Target, YmaF-like protein from Fonticella tunisiensis (possibly one domain of it): MICGHTHYYEGITSCEHGHVHGFAGFTSYAPDTPGHVHYIRGVTTYNNGHVHEYCFYTCPAVPLPGGGHTHLIKGKTAYAAGHIHRMKVYSSDEIM
Starting design, an antibody Fv with heavy and light variable domains: VH: QVQLVQSGAEVKKPGSSVKVSCKASGGEFDLLYISWVRQAPGQGLEWMGGILLANQDPNYAQKFQGRVTITADESTSTAYMELSSLRSEDTAVYYCARQYIWDDDEEEEEDGQREIWGQGTTVTVSS VL: QSALTQPASVSASPGQSITISCTGTSSEVGYLFFVSWYQQHPGKAPKLLIFDVNQRDSGVSHRFSGSKSGNTASLTISGLQAEDEADYYCASLADGPEPVFGTGTKVTVL

Predicted starting complex, target first:
Amino acid sequence: MICGHTHYYEGITSCEHGHVHGFAGFTSYAPDTPGHVHYIRGVTTYNNGHVHEYCFYTCPAVPLPGGGHTHLIKGKTAYAAGHIHRMKVYSSDEIM
Amino acid sequence: QVQLVQSGAEVKKPGSSVKVSCKASGGEFDLLYISWVRQAPGQGLEWMGGILLANQDPNYAQKFQGRVTITADESTSTAYMELSSLRSEDTAVYYCARQYIWDDDEEEEEDGQREIWGQGTTVTVSS
Amino acid sequence: QSALTQPASVSASPGQSITISCTGTSSEVGYLFFVSWYQQHPGKAPKLLIFDVNQRDSGVSHRFSGSKSGNTASLTISGLQAEDEADYYCASLADGPEPVFGTGTKVTVL
């Protein structure tokens, strides 16, 4: 049995300098303990001539009605082309 | 302003263990990941391991697997690193650091320091 | 543990510019990801200078600049001053949040 779980996430960044980027991925695995978090890292879609790298932790688990949980993913991308974008989405329910 | 304050210098005999503490002061223990890095005299920085505080989830560099134990006590805002079976080669300065790879959002705190390092703890292993 | 390769030492006179390289030469390191640079004066803890390849931490002089091309990152110190005499380390993130440090470069101001 795999120890821990992961989440799927996807979204569109904030609009900065007239454009946005898409992002998607799976979080790190983590045990389902109260208040746990996951690590995310990735690279956005290529838009407007560049990409942005990102890495940060999710917010703590938020229970869902009917069971399971989600995480708010809120953070900034790395700088590229002189700017950053903001990311703010809720993850999927847990995936074993 | 959050600071990491480490326990004092230690002199140890070969074969014994050392436990170094790293306490956050001057603010909330808002760290997600605490790393332990050591530096032998005249040598470079060597990552030993770390702990994800929210999950109480340690991970270790392969070189130290089996000899190092990293823990944290959220109620006292203190992380610990214990190194066992000490040898003279373990003589070094041991640092704890909050690695801030998390860019928090809507605050103007982006101008603050992204990493905070403890002052270091000298551990000397001699017979 | 793998390490990133840096020159052992670099020296120059005040006012000159130097560049320190940082290369992922081990198959274990792979591509550089979220490159950082640290300055360490004798007896002091390391201090973060550059994060995310080329972003200066708060309060860091504009004389310090970073770049990356392929599997090599560089730190450039322009207008070298006596206070820049220190050890410098690069770092890259591994698969998780943990750093992989470079071998270190001693900068001497002549």
């Amino acid at each position: 049995m795999i120890c821990g779980h992961t989440h799927y996430y996807e979204g569109i960044t904030s609009c900065e300098h007239g454009h946005v980027h898409g992002f998607a991925g799976f979080t790190s695995y983590a045990p389902d303990t109260p208040g746990h978090v996951h690590y995310i890292r990735g690279v956005t879609t290529y838009n407007n001539g560049h990409v942005h790298e990102y890495c940060f932790y999710t917010c703590p688990a938020v229970p869902l009605p009917g069971g399971g949980h989600t995480h708010l993913i809120k953070g900034k991308t790395a700088y590229a082309a002189g700017h950053i974008h903001r990311m703010k989405v809720y993850s999927s329910d847990e995936i074993m | 302003q959050v600071q990491l304050v480490q326990s004092g210098a230690e002199v140890k005999k070969p074969g014994s263990s050392v436990k170094v503490s790293c306490k956050a002061s001057g603010g909330e223990f808002d760290l997600l990941y605490i790393s332990w890095v050591r530096q032998a005299p005249g040598q470079g920085l060597e990552w030993m391991g770390g702990i994800l505080l929210a999950n109480q989830d340690p991970n270790y560099a392969q070189k130290f697997q089996g000899r190092v134990t990293i823990t944290a006590d959220e109620s006292t805002s203190t992380a610990y690193m214990e190194l066992s079976s000490l040898r003279s080669e373990d003589t070094a300065v041991y640092y704890c650091a909050r690695q801030y790879i998390w860019d928090d959002d809507e605050e103007e705190e982006e101008d603050g320091q992204r990493e905070i390092w403890g002052q270091g703890t000298t551990v000397t292993v001699s017979s | 543990q793998s390490a990133l390769t840096q020159p052992a030492s670099v020296s120059a006179s005040p006012g000159q510019s130097i560049t320190i390289s940082c290369t992922g030469t081990s198959s274990e390191v792979g591509y550089l990801f979220f490159v950082s640079w640290y300055q360490q004066h004798p007896g002091k803890a390391p201090k973060l200078l550059i994060f995310d390849v080329n972003q200066r931490d708060s309060g860091v002089s504009h004389r310090f600049s970073g770049s990356k091309s392929g599997n090599t990152a560089s730190l450039t110190i322009s207008g070298l001053q006596a206070e820049d005499e220190a050890d410098y380390y690069c770092a890259s993130l591994a698969d998780g949040p943990e750093p992989v440090f470079g071998t270190g470069t001693k900068v001497t101001v002549l």

The starting design places both chains across a mixed surface. At its centre are target residues Y39, R41, C55 and Y57, with V37 at one edge, Y79 at another, and the lysines K74 and K76 nearby. Heavy L52 and N55 meet the V37 side, while heavy I101 and W102 reach the aromatic residues. Heavy D103, D105 and E106 face the lysines. On the light chain, F33 and F34 lie along the strand holding E53 and C55, the backbones of A94 and D95 hydrogen-bond R41, and P97 rests against Y39 and Y57.

Everything here, structures and binding effects alike, is computed from models and has not been tested in the laboratory. Residues are numbered sequentially along each chain. Each variant is compared with the best design so far, and its edits are carried forward only if the calculation prefers it.

What happens if two light-chain binding loops and one heavy-chain loop change together: light F33->Y in CDR-L1, light A94->V in CDR-L3 and heavy E110->D in CDR-H3?

Result: predicted affinity is much lower, so the starting design stays in place. Light F33 had been packed against R41, E53 and C55, and the backbone of light A94 had bonded to R41. Heavy E110 had no lasting contact to lose. The model finds no reliable placement for the variant, so its new contacts cannot be read. One possible reason is that V is bulkier than A in a loop that runs close to the target.

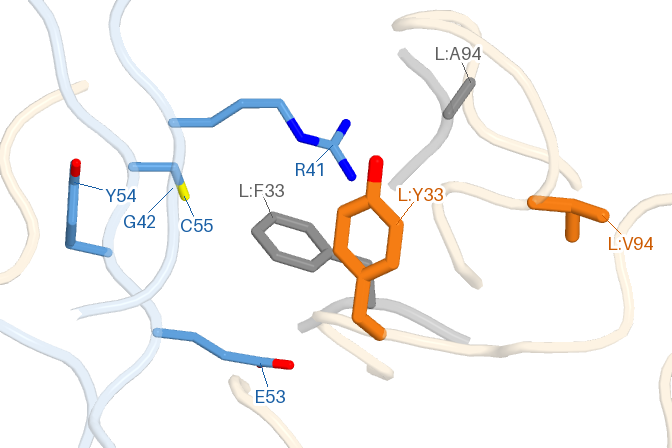
Light F33->Y and A94->V laid onto the earlier design's pose, with the old side chains gray, the new ones orange and target residues R41, G42, E53, Y54 and C55 blue. Each close-up shows one of several predicted models, with close polar atoms joined by dashes; the text counts only contacts that most of the models share.

Can the interface take a larger ring at heavy Y33->W in CDR-H1, together with heavy I101->M in CDR-H3 and light D52->I in CDR-L2?

Result: the trio is strongly disfavored by the calculation, and none of it is kept. Heavy Y33 only grazed Y57, but heavy I101 sat against Y39 and Y57, and the side chain of light D52 hydrogen-bonded the backbone of Y79. The variant has no dependable modeled pose. The I at light 52 may contribute, since a nonpolar side chain cannot replace that hydrogen bond.

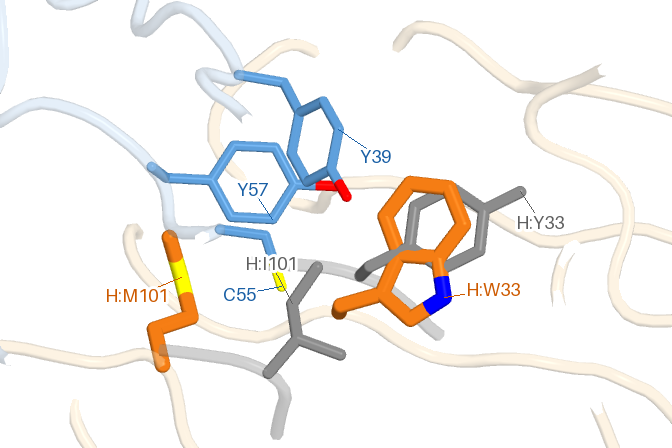
Heavy I101->M and Y33->W laid onto the earlier design's pose, near target residues Y39, C55 and Y57.

Does one extra carbon matter at heavy D105->E in CDR-H3, when light G96->D changes in CDR-L3 at the same time?

Result: this pair is expected to reduce affinity sharply, and the starting design remains the reference. Heavy D105 had lain against K74, while light G96 came only lightly near Y39 and R41. No trustworthy pose emerges for the variant. Both edits keep or add negative charge near basic residues, so charge alone does not explain the drop. The added bulk at G96, which has no side chain of its own, is a more plausible cause.

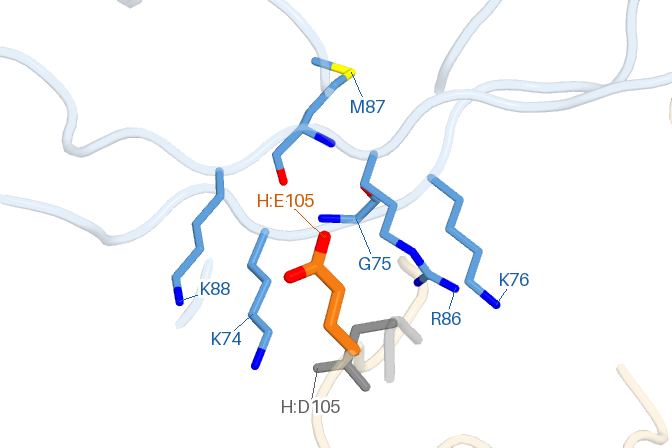
Heavy D105->E laid onto the earlier design's pose, near target residues K74, G75, K76, R86, M87 and K88.

What if a charge is removed at heavy D103->S in CDR-H3 and a ring is removed at light P97->N in CDR-L3?

Result: predicted affinity falls a long way, and both edits are dropped. Heavy D103 had been in contact with K76, and light P97 had rested against Y39 and Y57. The model cannot settle on a position for the variant. N lacks the compact, rigid ring of P, which may leave the light loop less well held, but the pair does not show which edit matters more.

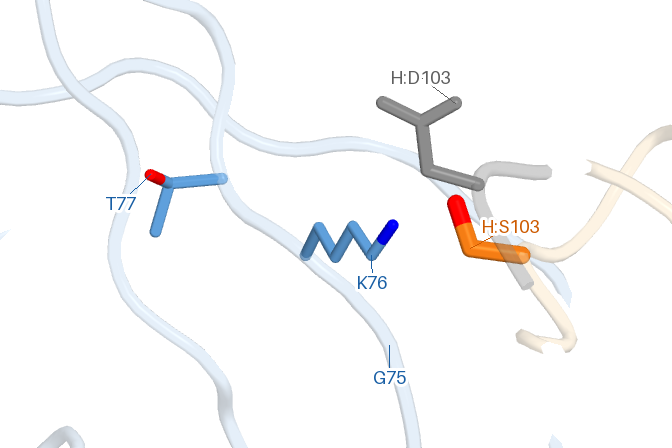
Heavy D103->S laid onto the earlier design's pose, near target residues G75, K76 and T77.

Would an aromatic side chain suit the same light-chain position, with light P97->Y in CDR-L3 and heavy Y33->G in CDR-H1?

Result: the calculation clearly disfavors this variant, by a large margin. The starting P97 touched Y39 and Y57, and heavy Y33 made slight contact with Y57. Once again the modeled complex is too uncertain to give new contacts. Y could in principle stack with the target's tyrosines, but it is much larger than P and may not fit the space.

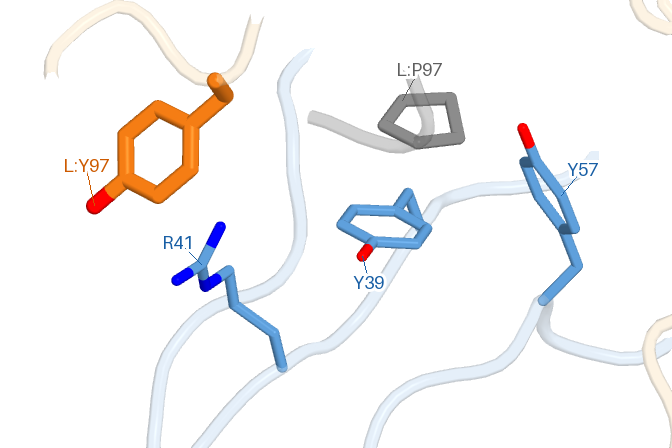
Light P97->Y laid onto the earlier design's pose, near target residues Y39, R41 and Y57.

What do two neighboring edits in CDR-H3 do, heavy D103->Y and heavy D105->E?

Result: predicted affinity is much higher, and both edits are carried forward in the best design so far. Heavy D103 gives up its contact with K76, and Y103 has no lasting target contact of its own. E105 moves from K74 to K76 and forms a salt bridge there. Around them, heavy W102 and light L93 gain contact with C55 and light F33 gains G42, while heavy I101 loses Y57 and light F33 loses C55. The new salt bridge, which the longer E may reach more easily, is a likely part of the gain. The two edits were not separated, however.

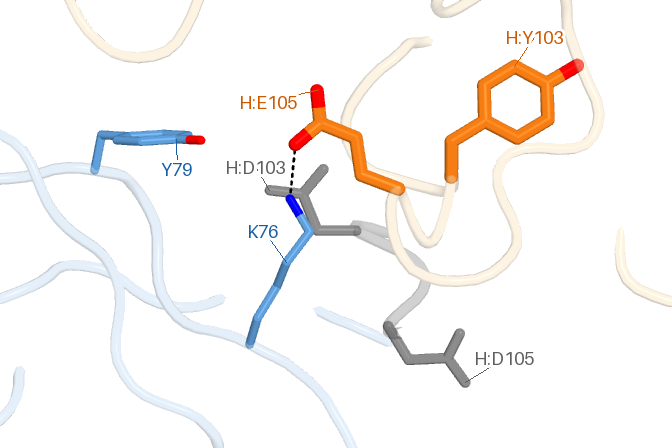
Heavy D105->E and D103->Y on the new pose, with the old binder laid over it, near target residues K76 and Y79.

Is a small nonpolar side chain tolerated at light G96->V in CDR-L3, alongside heavy D104->S in CDR-H3?

Result: affinity is expected to be much lower, so the best design so far does not change. The backbone of light G96 had bonded to R41, and V96 instead leans on Y39. Heavy D104 had no steady contact, and S104 now touches F56. Elsewhere heavy W102 loses C55 and F56, and heavy E105 loses its salt bridge with K76. The lost polar contacts plausibly outweigh the small nonpolar gains.

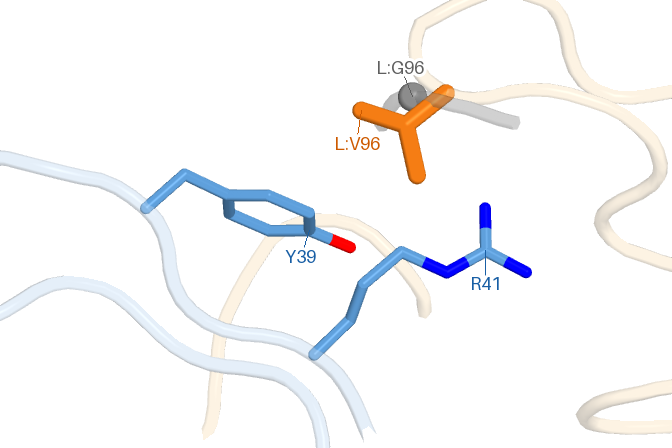
Light G96->V near target residues Y39 and R41.

What if the charge is reversed at heavy E105->R in CDR-H3, with heavy L52->F in CDR-H2?

Result: the pair is strongly disfavored, and neither edit is kept. F52 still contacts V37 and Y57, as L52 did. R105 stays beside K76 and its side chain hydrogen-bonds the backbone of T77, but the salt bridge is gone. Heavy N55 also loses H36 and its bond to the backbone of V37, and heavy W102 loses C55. Two positive side chains side by side, R105 and K76, would be expected to repel each other.

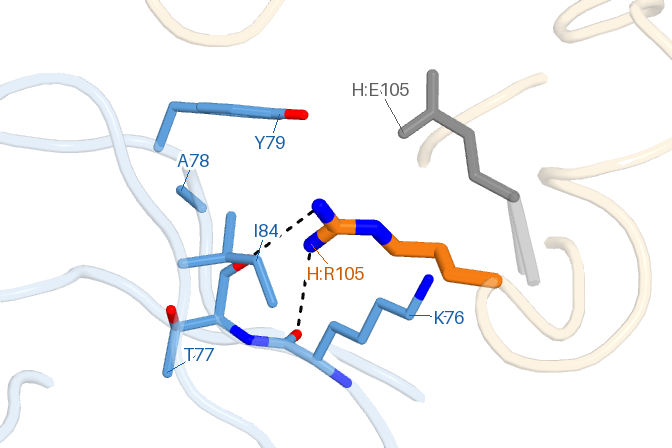
Heavy E105->R near target residues K76, T77, A78, Y79 and I84.

Can the light chain carry more aromatic bulk, with light F34->W in CDR-L1 and light A94->Y in CDR-L3, plus heavy Y33->F in CDR-H1?

Result: predicted affinity is far below that of the best design so far. Light F34 had been well embedded, with its ring against E53, Y54, C55 and A78 and its backbone bonded to E53. Light A94 held R41 through its backbone, and heavy Y33 packed against Y57. The variant yields no pose worth interpreting. W and Y are both larger than the residues they replace, and crowding is a reasonable guess.

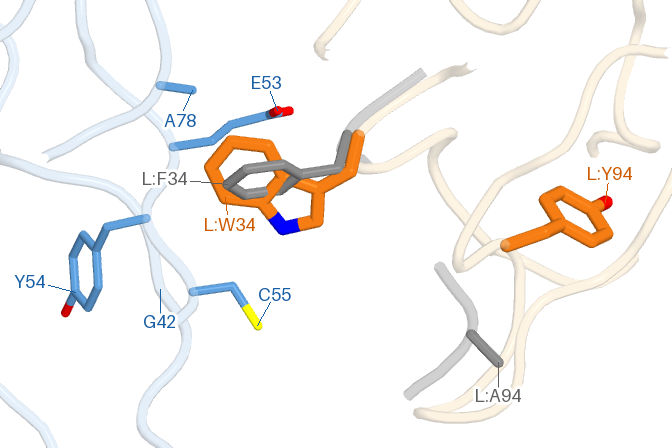
Light F34->W and A94->Y laid onto the earlier design's pose, near target residues G42, E53, Y54, C55 and A78.

What follows from trimming three heavy-chain side chains, L52->V and N55->S in CDR-H2 and W102->F in CDR-H3?

Result: this variant is favored by the calculation, and all three edits join the best design so far. V52 keeps the contacts with V37 and Y57. S55 still touches H36 and now V37, although the side-chain hydrogen bond made by N55 is lost. F102 keeps Y57 but gives up C55 and F56. In return, heavy D104 forms a salt bridge with R86 and light P97 regains Y57. Heavy R114 now lies close to K76, a pairing of like charges that is unlikely to help. The smaller side chains may let the heavy chain settle so that D104 meets R86, but the credit belongs to the group.

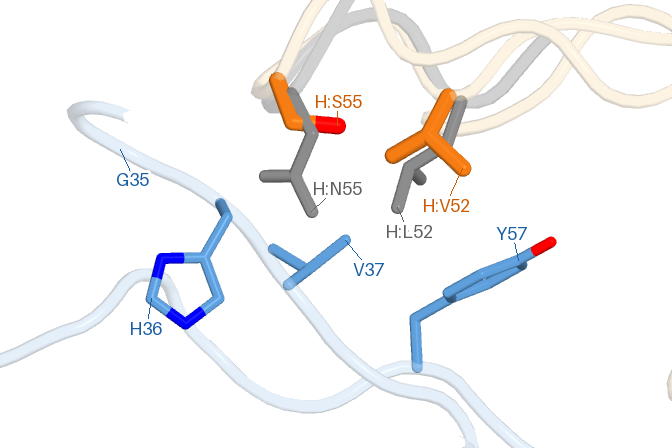
Heavy N55->S and L52->V on the new pose, with the old binder laid over it, near target residues G35, H36, V37 and Y57.

Do shorter acids serve as well in CDR-H3, with heavy Y103->D and E105->D, combined with light G96->D in CDR-L3?

Result: the three edits together are expected to cut affinity heavily, so Y103, E105 and G96 all stay. The backbone of heavy Y103 had bonded to K76, heavy E105 lay loosely among K76, Y79, I84 and R86, and the backbone of light G96 held R41. The model gives no firm placement for the variant. D is shorter than E and may reach the basic residues less well, though the added side chain at light 96 could matter just as much.

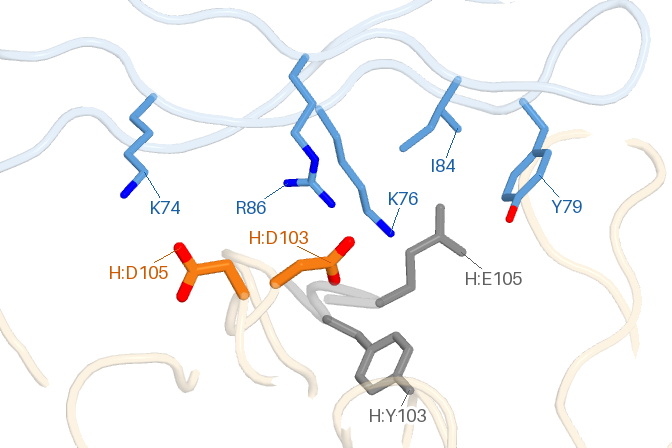
Heavy Y103->D and E105->D laid onto the earlier design's pose, near target residues K74, K76, Y79, I84 and R86.

How much depends on two modest side chains, heavy I101->A in CDR-H3 and light A94->T in CDR-L3?

Result: predicted affinity drops steeply, and the best design so far is unchanged. Heavy I101 had made only faint contact with C55, so its direct contacts explain little. Light A94 had bonded to R41 through its backbone. No clear pose is recovered. T is larger than A at a point where the loop backbone meets the target, which may disturb that bond.

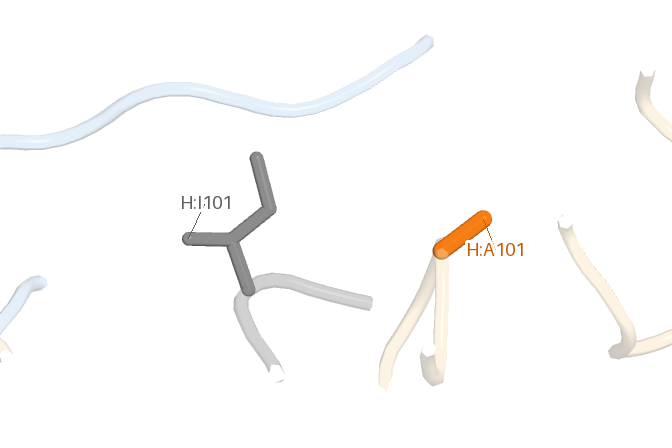
Heavy I101->A laid onto the earlier design's pose, with no target residue close enough to be drawn.

Does a large ring fit at heavy V52->F in CDR-H2, when light G96->E changes in CDR-L3?

Result: the calculation disfavors the pair by a wide margin. Here the binder is modeled in a different position on the target. Heavy V52 had touched V37 and Y57, whereas F52 lies against P34 and P63. Light G96 had bonded to R41 through its backbone, and E96 merely brushes Y90. Both replacements are much larger, so the original fit may no longer be available.

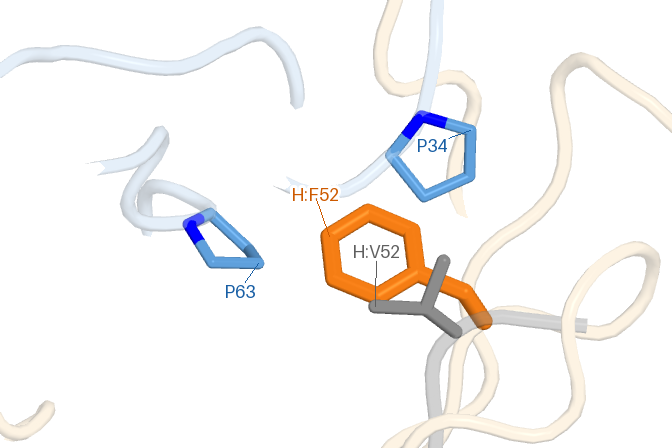
Heavy V52->F on the new pose, with the old binder laid over it, near target residues P34 and P63.

What if W is placed at two light-chain positions, F33->W in CDR-L1 and G96->W in CDR-L3?

Result: a large loss of affinity is predicted, and neither W is kept. Light F33 had packed against R41, G42 and E53, with the backbone of light G96 bonded to R41. The model cannot place the variant with any assurance. Going from G to W is the largest possible increase in side-chain size, and simple crowding near R41 is the likeliest explanation.

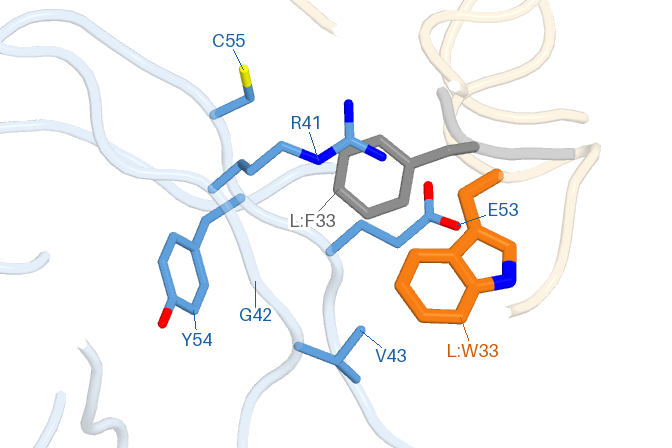
Light F33->W laid onto the earlier design's pose, near target residues R41, G42, V43, E53, Y54 and C55.

Can both chains exchange one aromatic residue for another, heavy Y33->W in CDR-H1 and light F33->Y in CDR-L1?

Result: this variant is also expected to bind much more weakly, so both original residues remain. Heavy Y33 had sat against Y57, and light F33 against R41, G42 and E53. The variant has no convincing pose. Both edits preserve aromaticity, so its loss cannot be the cause. The size of W or the added hydroxyl of Y may be poorly accommodated, but the contacts do not settle the matter.

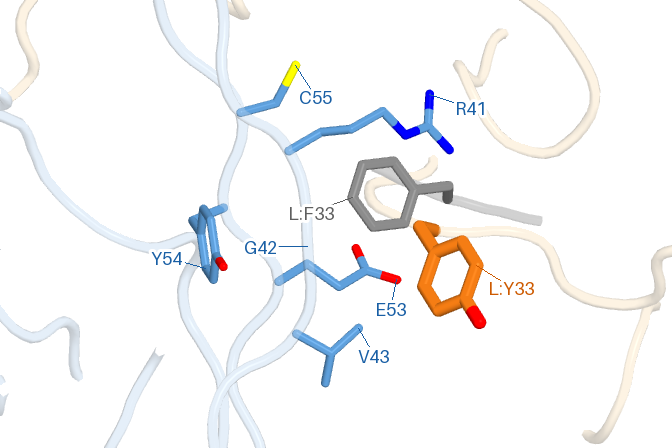
Light F33->Y laid onto the earlier design's pose, near target residues R41, G42, V43, E53, Y54 and C55.

Is extra negative charge useful on the other side of the heavy chain, with heavy Y33->E in CDR-H1 and heavy S55->D in CDR-H2?

Result: predicted affinity is much lower, and the best design so far keeps Y33 and S55. Heavy Y33 had packed against the ring of Y57, and heavy S55 against H36 and V37. The modeled variant does not dock in any consistent way. A charged side chain is a poor substitute for an aromatic one beside Y57, and V37 offers nothing to balance a second charge.

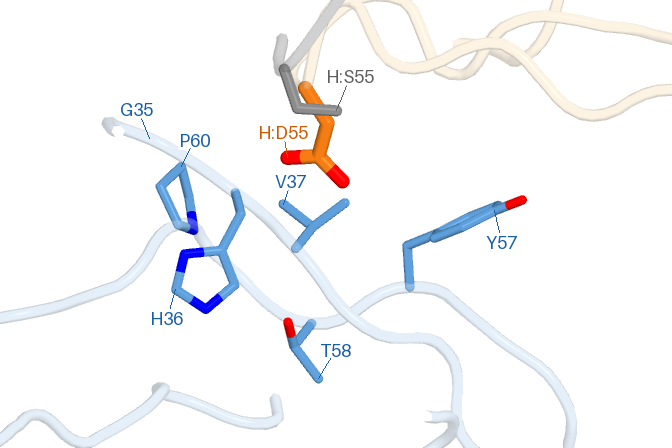
Heavy S55->D laid onto the earlier design's pose, near target residues G35, H36, V37, Y57, T58 and P60.

What if two adjacent residues in CDR-L3 change, light D95->A and light G96->Y?

Result: the pair is heavily disfavored, and the loop stays as it was. Both residues had bonded to R41 through their backbones, and the variant gives no reliable pose in which to look for those bonds. Since the bonds do not come from side chains, the edits would have to act indirectly, perhaps through the bulk of Y96 shifting the loop.

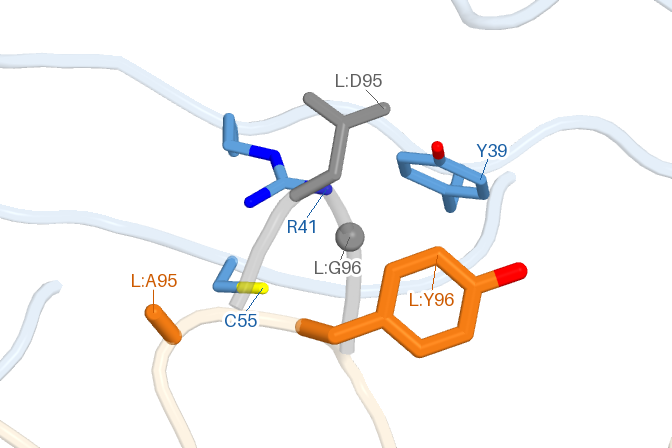
Light G96->Y and D95->A near target residues Y39, R41 and C55.

What does a neutral, longer side chain do at heavy D57->Q in CDR-H2, with heavy E107->D in CDR-H3?

Result: predicted affinity is higher, and both edits enter the best design so far. Heavy D57 had only skimmed H36 and V37, while the side chain of Q57 hydrogen-bonds the backbone of V37. Heavy position 107 has no steady target contact before or after. The new bond, within easier reach of the longer Q, is the most visible reason for the gain, although the edits were not tried apart.

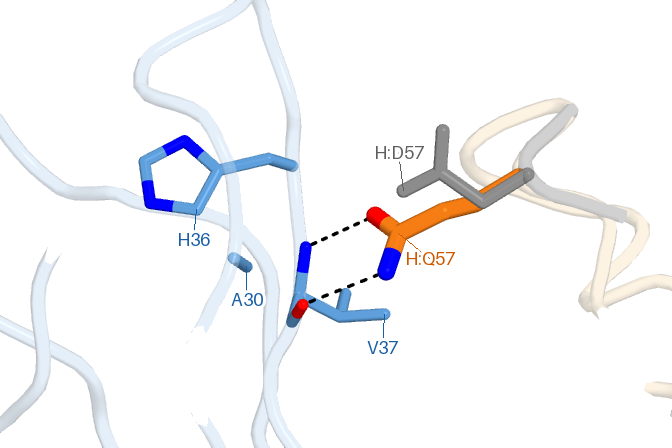
Heavy D57->Q near target residues A30, H36 and V37.

The best design overall is this last variant, with predicted affinity far above that of the starting design. It carries seven edits, all in the heavy chain: L52->V, N55->S, D57->Q, W102->F, D103->Y, D105->E and E107->D. The light chain is unchanged.

Final design, heavy and light variable domains: VH: QVQLVQSGAEVKKPGSSVKVSCKASGGEFDLLYISWVRQAPGQGLEWMGGIVLASQQPNYAQKFQGRVTITADESTSTAYMELSSLRSEDTAVYYCARQYIFYDEEDEEEDGQREIWGQGTTVTVSS VL: QSALTQPASVSASPGQSITISCTGTSSEVGYLFFVSWYQQHPGKAPKLLIFDVNQRDSGVSHRFSGSKSGNTASLTISGLQAEDEADYYCASLADGPEPVFGTGTKVTVL

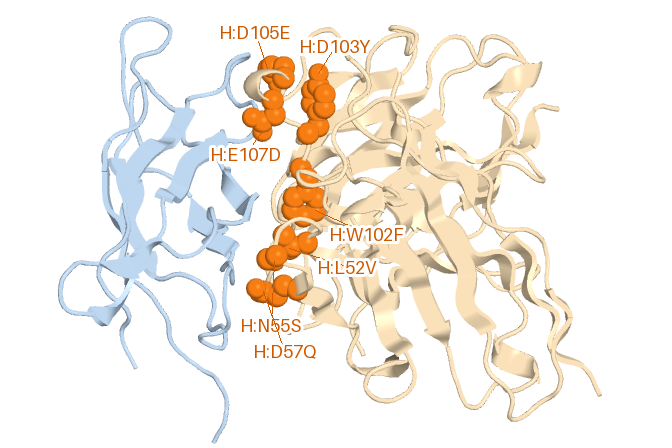
The whole final complex, with the target pale blue, the binder pale orange and the side chains that differ from the start shown as orange spheres.

What does this target want from a binder? The predictions favor a light chain that fits closely around R41. Light A94, D95 and G96 hold it through their backbones, and every variant with a larger residue at 94 or 96 is predicted to be much worse. Those edits always came with others, but the pattern supports keeping these positions small. Light F33 and F34 suit the strand around E53 and C55, and no replacement tried there is favored, even an aromatic one. Light P97 seems best left as a compact ring beside Y39 and Y57, and light D52 as a polar partner for the backbone of Y79.

On the heavy chain, the basic residues K76 and R86 call for acids. In the final model D104 and E106 pair with R86, and E105 pairs with K76. The predictions advise against a positive charge at 105, and perhaps against shortening E105. Near V37, they favor a small aliphatic residue at 52, a small polar one at 55 and a side chain at 57 that can hydrogen-bond. F at 52 and D at 55 both appear only in disfavored variants. Y57 is met by aromatic residues, Y33 and F102, and none of the four replacements tried at Y33 is favored, though none was tested alone. Heavy R114, close to K76, is a remaining like-charge contact and an open question for further design.